Mutational analysis of an antibody Fv designed against elongation factor 1-beta

The starting design was an antibody Fv modelled across strands and loops of elongation factor 1-beta from a Thermoplasmatota archaeon. Structures and outcomes alike were computed, and nothing said here about binding was measured.

Target sequence, possibly a single domain of the protein: MSEVMMVYKVMPDGTESDLDHIKREIKKTVEKHGTFKGSSEEKVAFGLKAIVAKLVVPDEGGIVDKIEEELKGIEEVQSVSAEDVTLID

Starting design: VH: QVQLVQSGAEVKKPGSSVKVSCKASGGTSGINIISWVRQAPGQGLEWMGGIDPKSGTANYAQKFQGRVTITADESTSTAYMELSSLRSEDTAVYYCARLILLEEIEPGGRGLYMYIWGQGTTVTVSS VL: QSALTQPASVSASPGQSITISCTGTSSNIGNYDFVSWYQQHPGKAPKLLIFDVSKRLSGVSHRFSGSKSGNTASLTISGLQAEDEADYYCSSDTDDDVIVFGTGTKVTVL

A model of the two together, with the target as the first chain:
Amino acid sequence: MSEVMMVYKVMPDGTESDLDHIKREIKKTVEKHGTFKGSSEEKVAFGLKAIVAKLVVPDEGGIVDKIEEELKGIEEVQSVSAEDVTLID
Amino acid sequence: QVQLVQSGAEVKKPGSSVKVSCKASGGTSGINIISWVRQAPGQGLEWMGGIDPKSGTANYAQKFQGRVTITADESTSTAYMELSSLRSEDTAVYYCARLILLEEIEPGGRGLYMYIWGQGTTVTVSS
Amino acid sequence: QSALTQPASVSASPGQSITISCTGTSSNIGNYDFVSWYQQHPGKAPKLLIFDVSKRLSGVSHRFSGSKSGNTASLTISGLQAEDEADYYCSSDTDDDVIVFGTGTKVTVL
């Protein structure tokens, strides 16, 4: 089965949001579907930081939207966007 | 639509304090960081500081550290800027502005920018 | 926490192009892509034009474009028109998570 590498950008809802907790919840969410490859913090503005998460999952219809919706359900998350979606042979 | 409505003009004596309010109307959701920017007559814009109302955490420009206090009341959607030990050079128009995550408005936007501005509050400091 | 450096004024005739420079340091413009540009007409609040260095806000004329190289950001106004006569400010976030403005540029349409 083909796999897809995805990069998600997760925006917290404030400058004092618990980024470590959000990262743990991202990992738990991703691991229901595939392999968590890691996350990092990226400066945005005024002390707000985004979390950039990488994952590999099976290439199944609707998987990108499903994971995006689950990530949006994490407490203290303002928005989620898929930054890269790459088919892996 | 979100609007920012500021309190009215103030005339102050040197050495006193001024407190300007900035009320968000039309509802607010998501990131709601408020900045304060001043502009002396014939001069440029100066960022004074800002606040995240959810945490109550404020950041200040070094020039104003120790004289400015920025606070917020999330229950009334109002931010406040208080400038103490006023001098004649503090005569200016004081603006509040809301930082918006432009990803929510413009596809591909990444940062927070001063998108919504209040009408400005003129503070005059004279002896 | 020094202001970003802009020319004090720039002027040109209608239809010409101008470029406004905005010079900072690695700690604000050089290392980050959070440059924004604001237009201010007399007696009005500033208005956001350009964000993320080069992206135009919806409704802003395509005559406005932004770029950066090293520690210098630039705003270009092509096809200059009378309504472009205003003050222009750049802005950026910093390593210390404070915001700085440029010194401002008065654009005059001759």

Residues are numbered sequentially along each chain, not by an antibody scheme. Binder residues are marked heavy or light, and unmarked residues belong to the target.

The target's F46 lay against heavy I33, heavy W47, heavy N59 and light D97, while K43 formed salt bridges with light D93 and light D97. On another target loop, T15 hydrogen-bonded to heavy D52, and D13 paired with heavy K54. From CDR-H3, heavy L101 rested on M11, heavy L112 covered A45 and L48, and heavy E104 hydrogen-bonded to Q78. Each new design was made from, and compared with, the best so far, called the parent.

1. Heavy G50P/light D97E came out behind the starting design in the prediction. Heavy G50 had only grazed F46, whereas light D97 had paired with K43 and lain against F46 and G47. The mutant could not be placed reliably, so neither the rigid proline nor the longer acid could be singled out. Both were dropped.

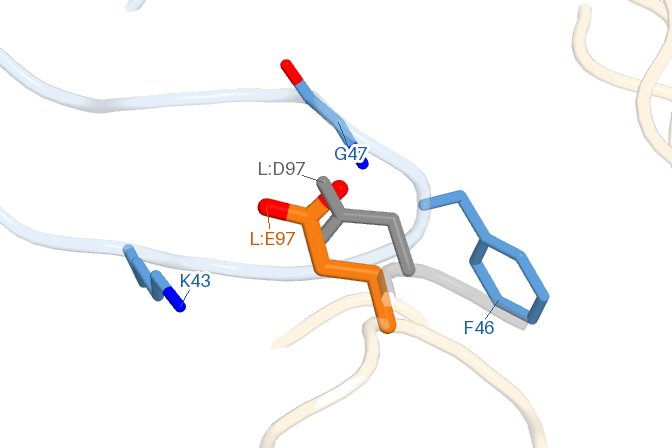
Light D97E beside K43, F46 and G47, with the old side chain gray, the new one orange and target residues blue. Dashes in these pictures mark polar contacts in a single prediction; only those that persist from model to model count as bonds in the text.

2. Heavy T57R/L99V with light D97N/I99Q came out ahead and became the parent. Heavy R57 formed a salt bridge with E16, which threonine had scarcely reached, and light N97 replaced the ionic link to K43 with a hydrogen bond. F46 lost heavy W47 and heavy N59 but gained heavy V99, heavy L112, heavy M114 and light Q99. The new charge pair and the repacking around the aromatic ring were both plausible contributors.

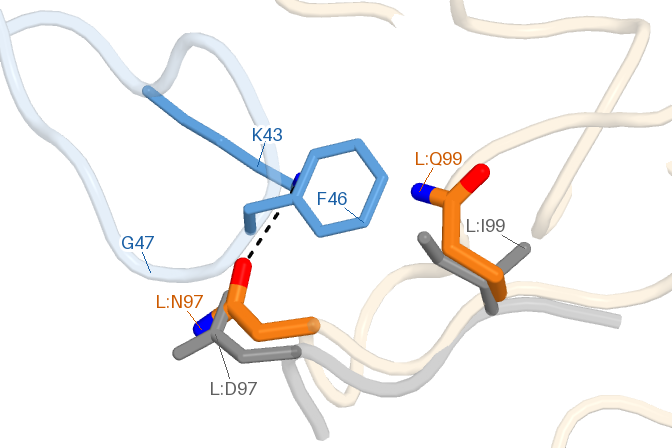
Light D97N/I99Q with K43, F46 and G47.

3. With heavy E104R/Y113H, the design fell far behind in the prediction and was discarded. Heavy E104 had hydrogen-bonded to Q78, and heavy Y113 had brushed F46. Arginine reverses the charge and replaces a hydrogen-bond acceptor with donors, which may not have suited Q78, but no dependable complex emerged to show this.

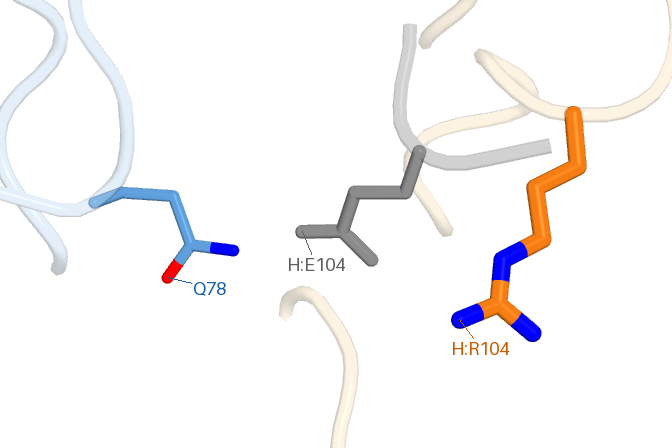
Heavy E104R near Q78, superimposed on the parent's pose.

4. Light Y32F/D93S/T94Y/N97E also came out far behind, leaving the parent in place. Every altered residue had contacted K43, and light D93 had additionally hydrogen-bonded to the backbone of F46. The prediction settled on no clear arrangement. Losing the carboxylate that tied a lysine to the nearby target backbone was one possible cause among several.

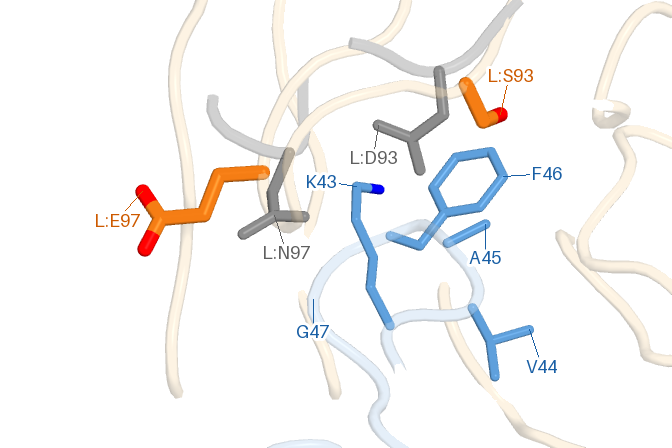
Light D93S/N97E laid onto the parent's pose, with target residues K43 through G47.

5. Light N28D/F34I moved ahead in the prediction, and both mutations were kept. Light position 28 made no lasting target contact before or after, and light I34 only skimmed K43 and V44 where phenylalanine had rested on V44. Elsewhere, heavy E103 gained a hydrogen bond to S79 and light D93 packed against K43. The smaller side chain may have let the Fv settle differently.

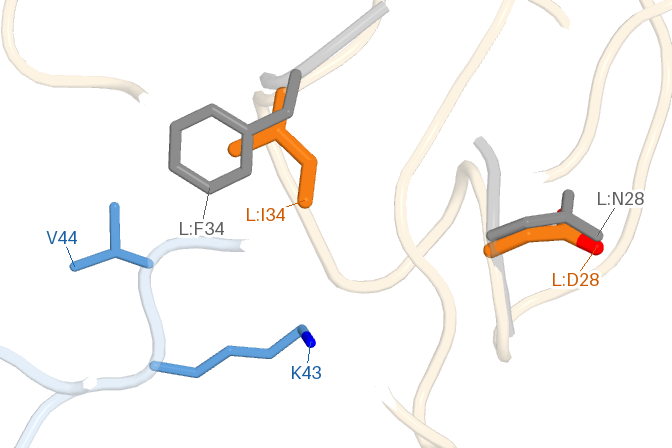
Light N28D/F34I, shown with K43 and V44.

6. Heavy I33V/light Q99V finished far behind the new parent and was rejected. Both original side chains had pressed against F46, and the mutant had no trustworthy placement. Valine is shorter than either, so the packing around the ring may have been left incomplete.

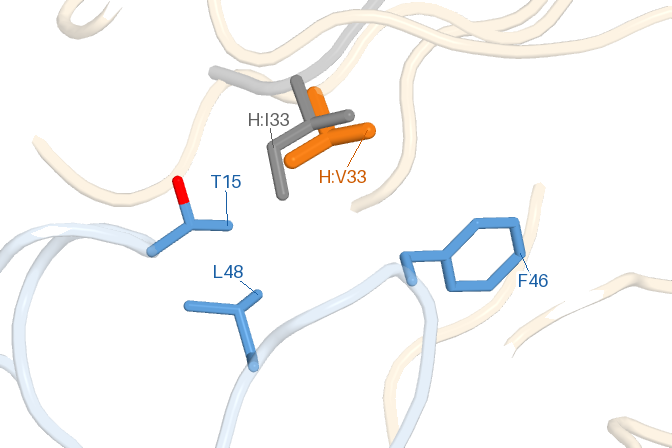
Heavy I33V with T15, F46 and L48.

7. The prediction put heavy K54I/light Y32Q far behind, and neither mutation was retained. Heavy K54 had made a salt bridge with D13 and a hydrogen bond to its backbone, while light Y32 had lain along K43. An isoleucine side chain can supply neither polar interaction, and glutamine lacks tyrosine's flat surface. Either loss could have mattered, but the new contacts remained undetermined.

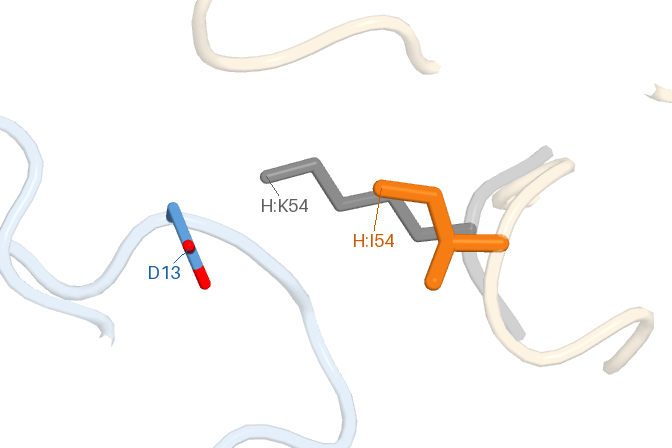
Heavy K54I beside D13.

8. Heavy E104D/light I34F came out behind, so the parent stood. The shorter acid still hydrogen-bonded to Q78, and the restored phenylalanine again met V44, but light D93 lost its packing against K43. Together with design 5, this suggested that isoleucine suited light position 34 better despite touching the target less, although neither comparison isolated it.

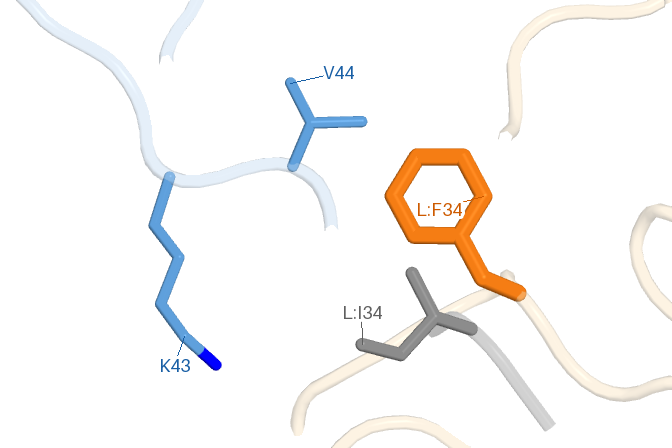
Light I34F with K43 and V44.

9. Heavy G30N/L101F with light T94S/Q99Y trailed far behind and was set aside. In the parent, heavy G30 had grazed Q78, heavy L101 had sat on M11, the backbone of light T94 had bonded to K43, and light Q99 had adjoined F46. The added aromatic rings may have crowded occupied sites, though no credible complex was available to confirm it.

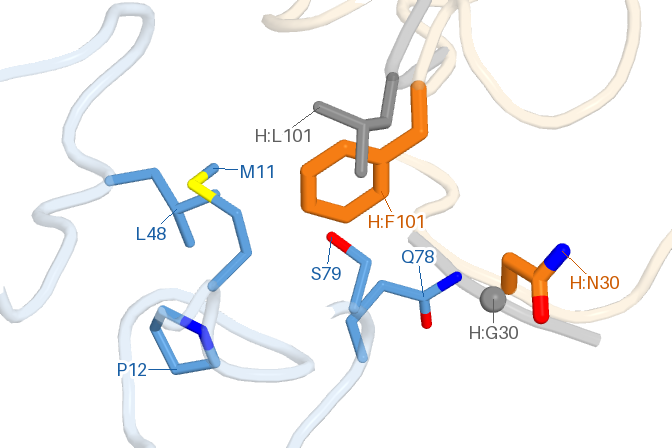
Heavy G30N/L101F with M11, P12, L48, Q78 and S79.

10. Heavy D52E/L112F placed behind in the prediction and was not carried forward. Heavy E52 preserved the hydrogen bonds to T15 and added packing against G14 and T15, and heavy I33 gained L48. Heavy F112 retained V44 and L48 and reached M11, but gave up leucine's contacts with A45 and F46. The additions perhaps failed to offset a poorer fit at that loop.

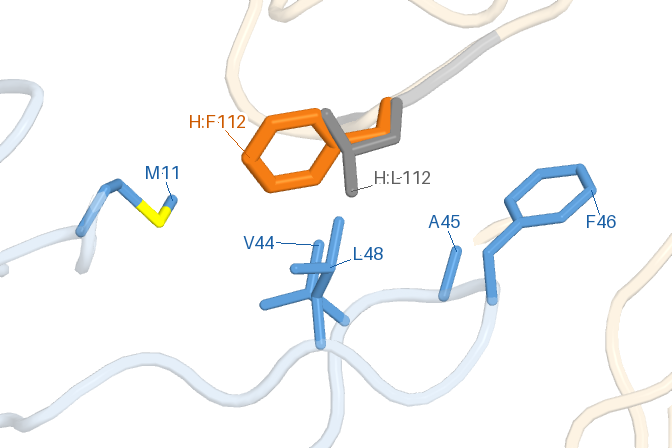
Heavy L112F among M11, V44, A45, F46 and L48.

11. Heavy L112Q/light Y32L came out far behind and was likewise discarded. Heavy L112 had spanned V44, A45, F46 and L48, a nonpolar patch where a buried amide would probably be costly, and light Y32 had offered its ring to K43. With the mutant's position uncertain, the two effects could not be separated.

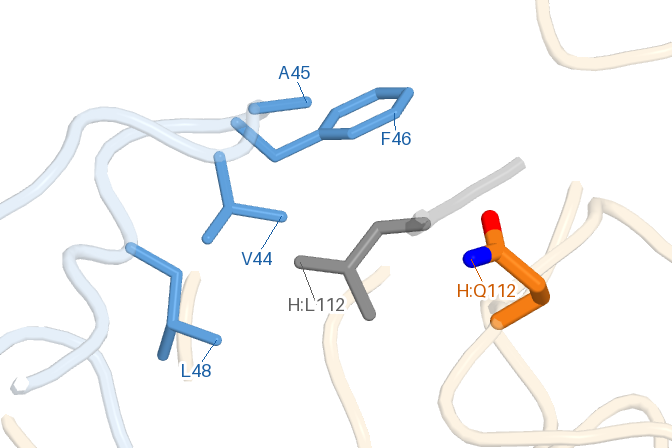
Heavy L112Q overlaid on the parent's pose, with V44, A45, F46 and L48.

12. Combining heavy S35T/G111D/Y113M with light I34G left the design far behind, and the parent was retained. The original contacts had all been marginal: heavy S35 and heavy Y113 with F46, heavy G111 with V44, and light I34 with K43 and V44. They did not explain the result, and no reliable new ones were obtained. Removing one glycine and introducing another may have disturbed the loop conformations.

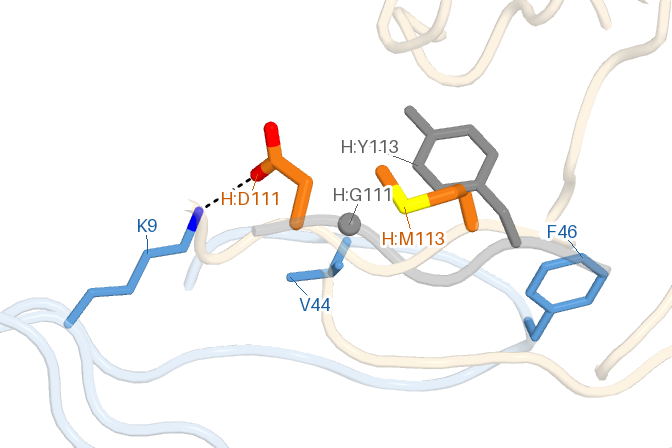
Heavy G111D/Y113M with K9, V44 and F46.

13. Heavy L101S/E104H with light Y32K/D93Y landed far behind in the prediction and was dropped. The mutations removed the leucine on M11, the acid bonded to Q78 and the acid paired with K43, and put a positive charge where tyrosine had touched that lysine. Any of these might account for the lack of a well-defined complex.

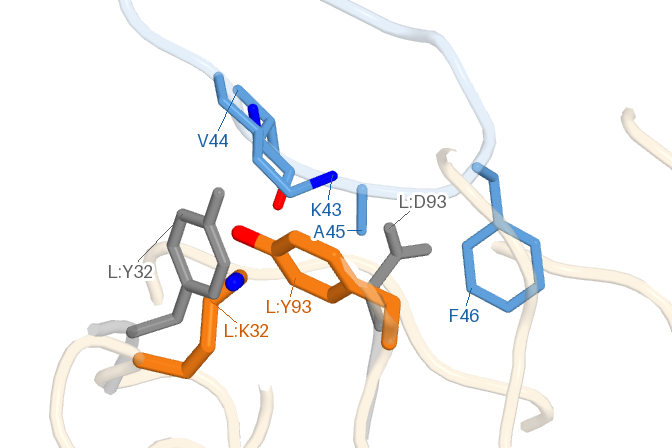
Light Y32K/D93Y placed on the parent's pose, with K43, V44, A45 and F46.

14. Heavy G30E/K54H came out far behind, leaving the parent unchanged. Heavy E30 packed against Q78, which glycine had hardly reached, but brought a negative charge close to D13. Heavy H54 meanwhile lost lysine's salt bridge and backbone hydrogen bond to D13. That aspartate had thus exchanged a complementary neighbour for a repulsive one, a likely reason for the setback.

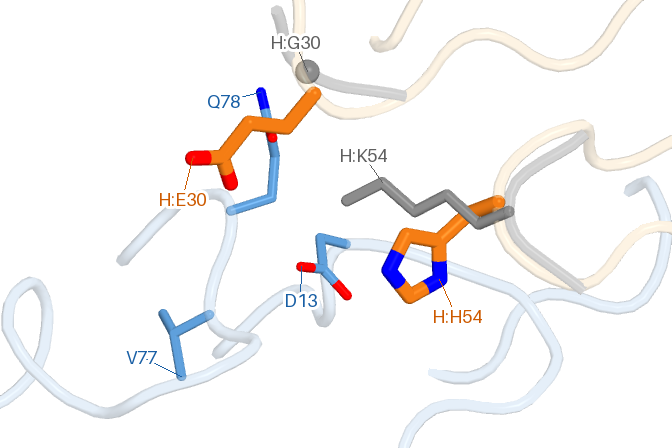
Heavy G30E/K54H with D13, V77 and Q78.

15. The design carrying heavy I31H/S35M/L101Q/L112I fell behind and was not adopted. Heavy H31 kept isoleucine's contacts and added a hydrogen bond to the backbone of P12. However, heavy Q101 left M11 and only brushed S79, and neither heavy M35 nor heavy I112 touched the target consistently. The bonds from heavy E103 to S79 and heavy E104 to Q78 disappeared, as did the contact of heavy M114 with F46, suggesting that CDR-H3 had loosened broadly.

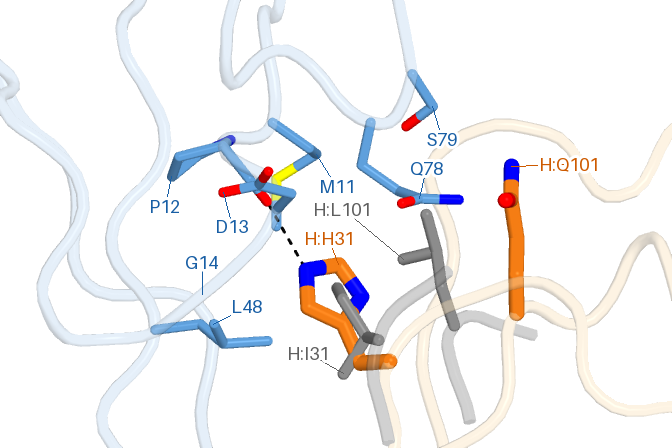
Heavy I31H/L101Q with target residues including M11, P12, D13, Q78 and S79.

16. Heavy I100V/L102M came out ahead in the prediction and became the parent. Neither position had a persistent target contact before or after, so the contacts offered no explanation. Because both flanked heavy L101, an indirect effect on the shape of CDR-H3 was conceivable.

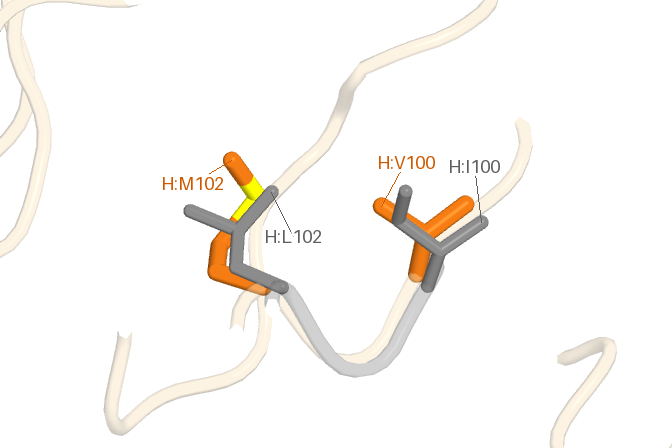
Heavy I100V/L102M, with no target residue near enough to be drawn.

17. Heavy P53V/R110N pulled ahead of that parent and replaced it. Heavy R110 had paired with E83 but sat near the like-charged K9, whereas neutral heavy N110 gave up the salt bridge and hydrogen-bonded to K9. Heavy position 53 stayed off the target. Heavy K54 recovered its salt bridge with D13 while losing its other contacts there, heavy I33 and heavy E104 gained packing on F46 and Q78 respectively, and heavy E103 lost its bond to S79. Relief of repulsion at K9 was a reasonable inference, though removing the proline may also have helped.

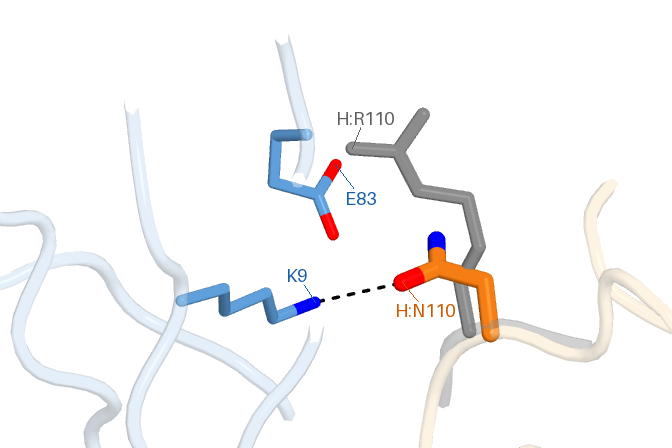
Heavy R110N with K9 and E83.

18. Light D93E/Q99E came out far behind and was rejected. Heavy-chain contacts were unchanged, light E93 kept the K43 salt bridge and the bond to the F46 backbone, and light E99 still touched F46. Packing against K43 was lost from light position 93 and light I34, a modest change for so large a setback. Burying a charge beside F46, or fitting a longer acid into the same space, may have been costly.

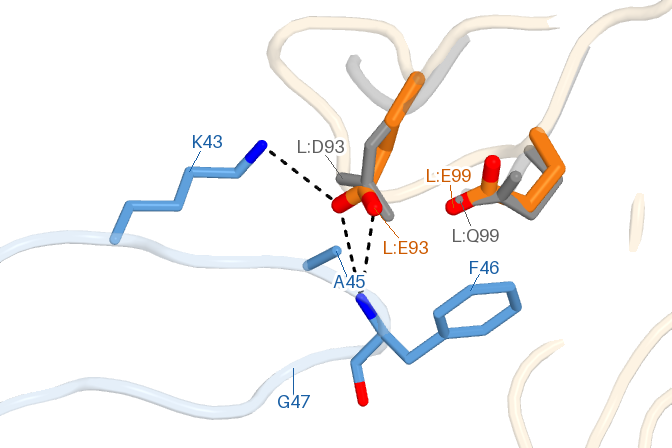
Light D93E/Q99E with K43, A45, F46 and G47.

Design 17 was the best overall, far ahead of the start in the prediction and with a confidently modelled interface. It carried heavy P53V/T57R/L99V/I100V/L102M/R110N and light N28D/F34I/D97N/I99Q.

Final design: VH: QVQLVQSGAEVKKPGSSVKVSCKASGGTSGINIISWVRQAPGQGLEWMGGIDVKSGRANYAQKFQGRVTITADESTSTAYMELSSLRSEDTAVYYCARVVLMEEIEPGGNGLYMYIWGQGTTVTVSS VL: QSALTQPASVSASPGQSITISCTGTSSDIGNYDIVSWYQQHPGKAPKLLIFDVSKRLSGVSHRFSGSKSGNTASLTISGLQAEDEADYYCSSDTDDNVQVFGTGTKVTVL

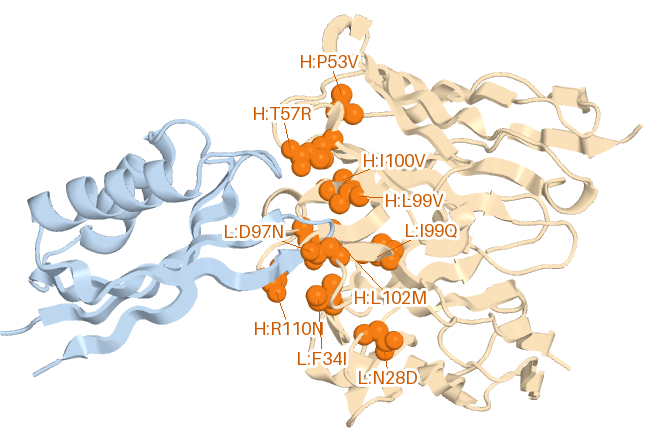
The whole final complex, with the target pale blue, the binder pale orange and side chains that differ from the start as orange spheres.

The predictions favored a close-fitting, uncharged surround for F46 and its nonpolar neighbours, supplied by heavy I33, heavy V99, heavy L112, heavy M114 and light Q99. Heavy L101 on M11 and heavy I31 on L48 extended that surface. Leucine appeared preferable at heavy positions 101 and 112, where every replacement tried belonged to a design that fell behind.

Around this core, they favored complementary polar partners. K43 was served by a short acid at light 93, an amide at light 97, tyrosine at light 32 and the backbone of light T94. The acidic D13 and E16 were met by heavy K54 and heavy R57, with heavy D52 bonding to T15 between them. Q78 paired with heavy E104, and K9 with neutral heavy N110 and, through a salt bridge in the final model, heavy E103.

The predictions argued against like charges near D13, K9 or K43, against added charge or bulk around F46, and against assuming that extra contacts meant a better design. Since mutations were always made in groups, these position-by-position preferences remain inferences about predicted binding.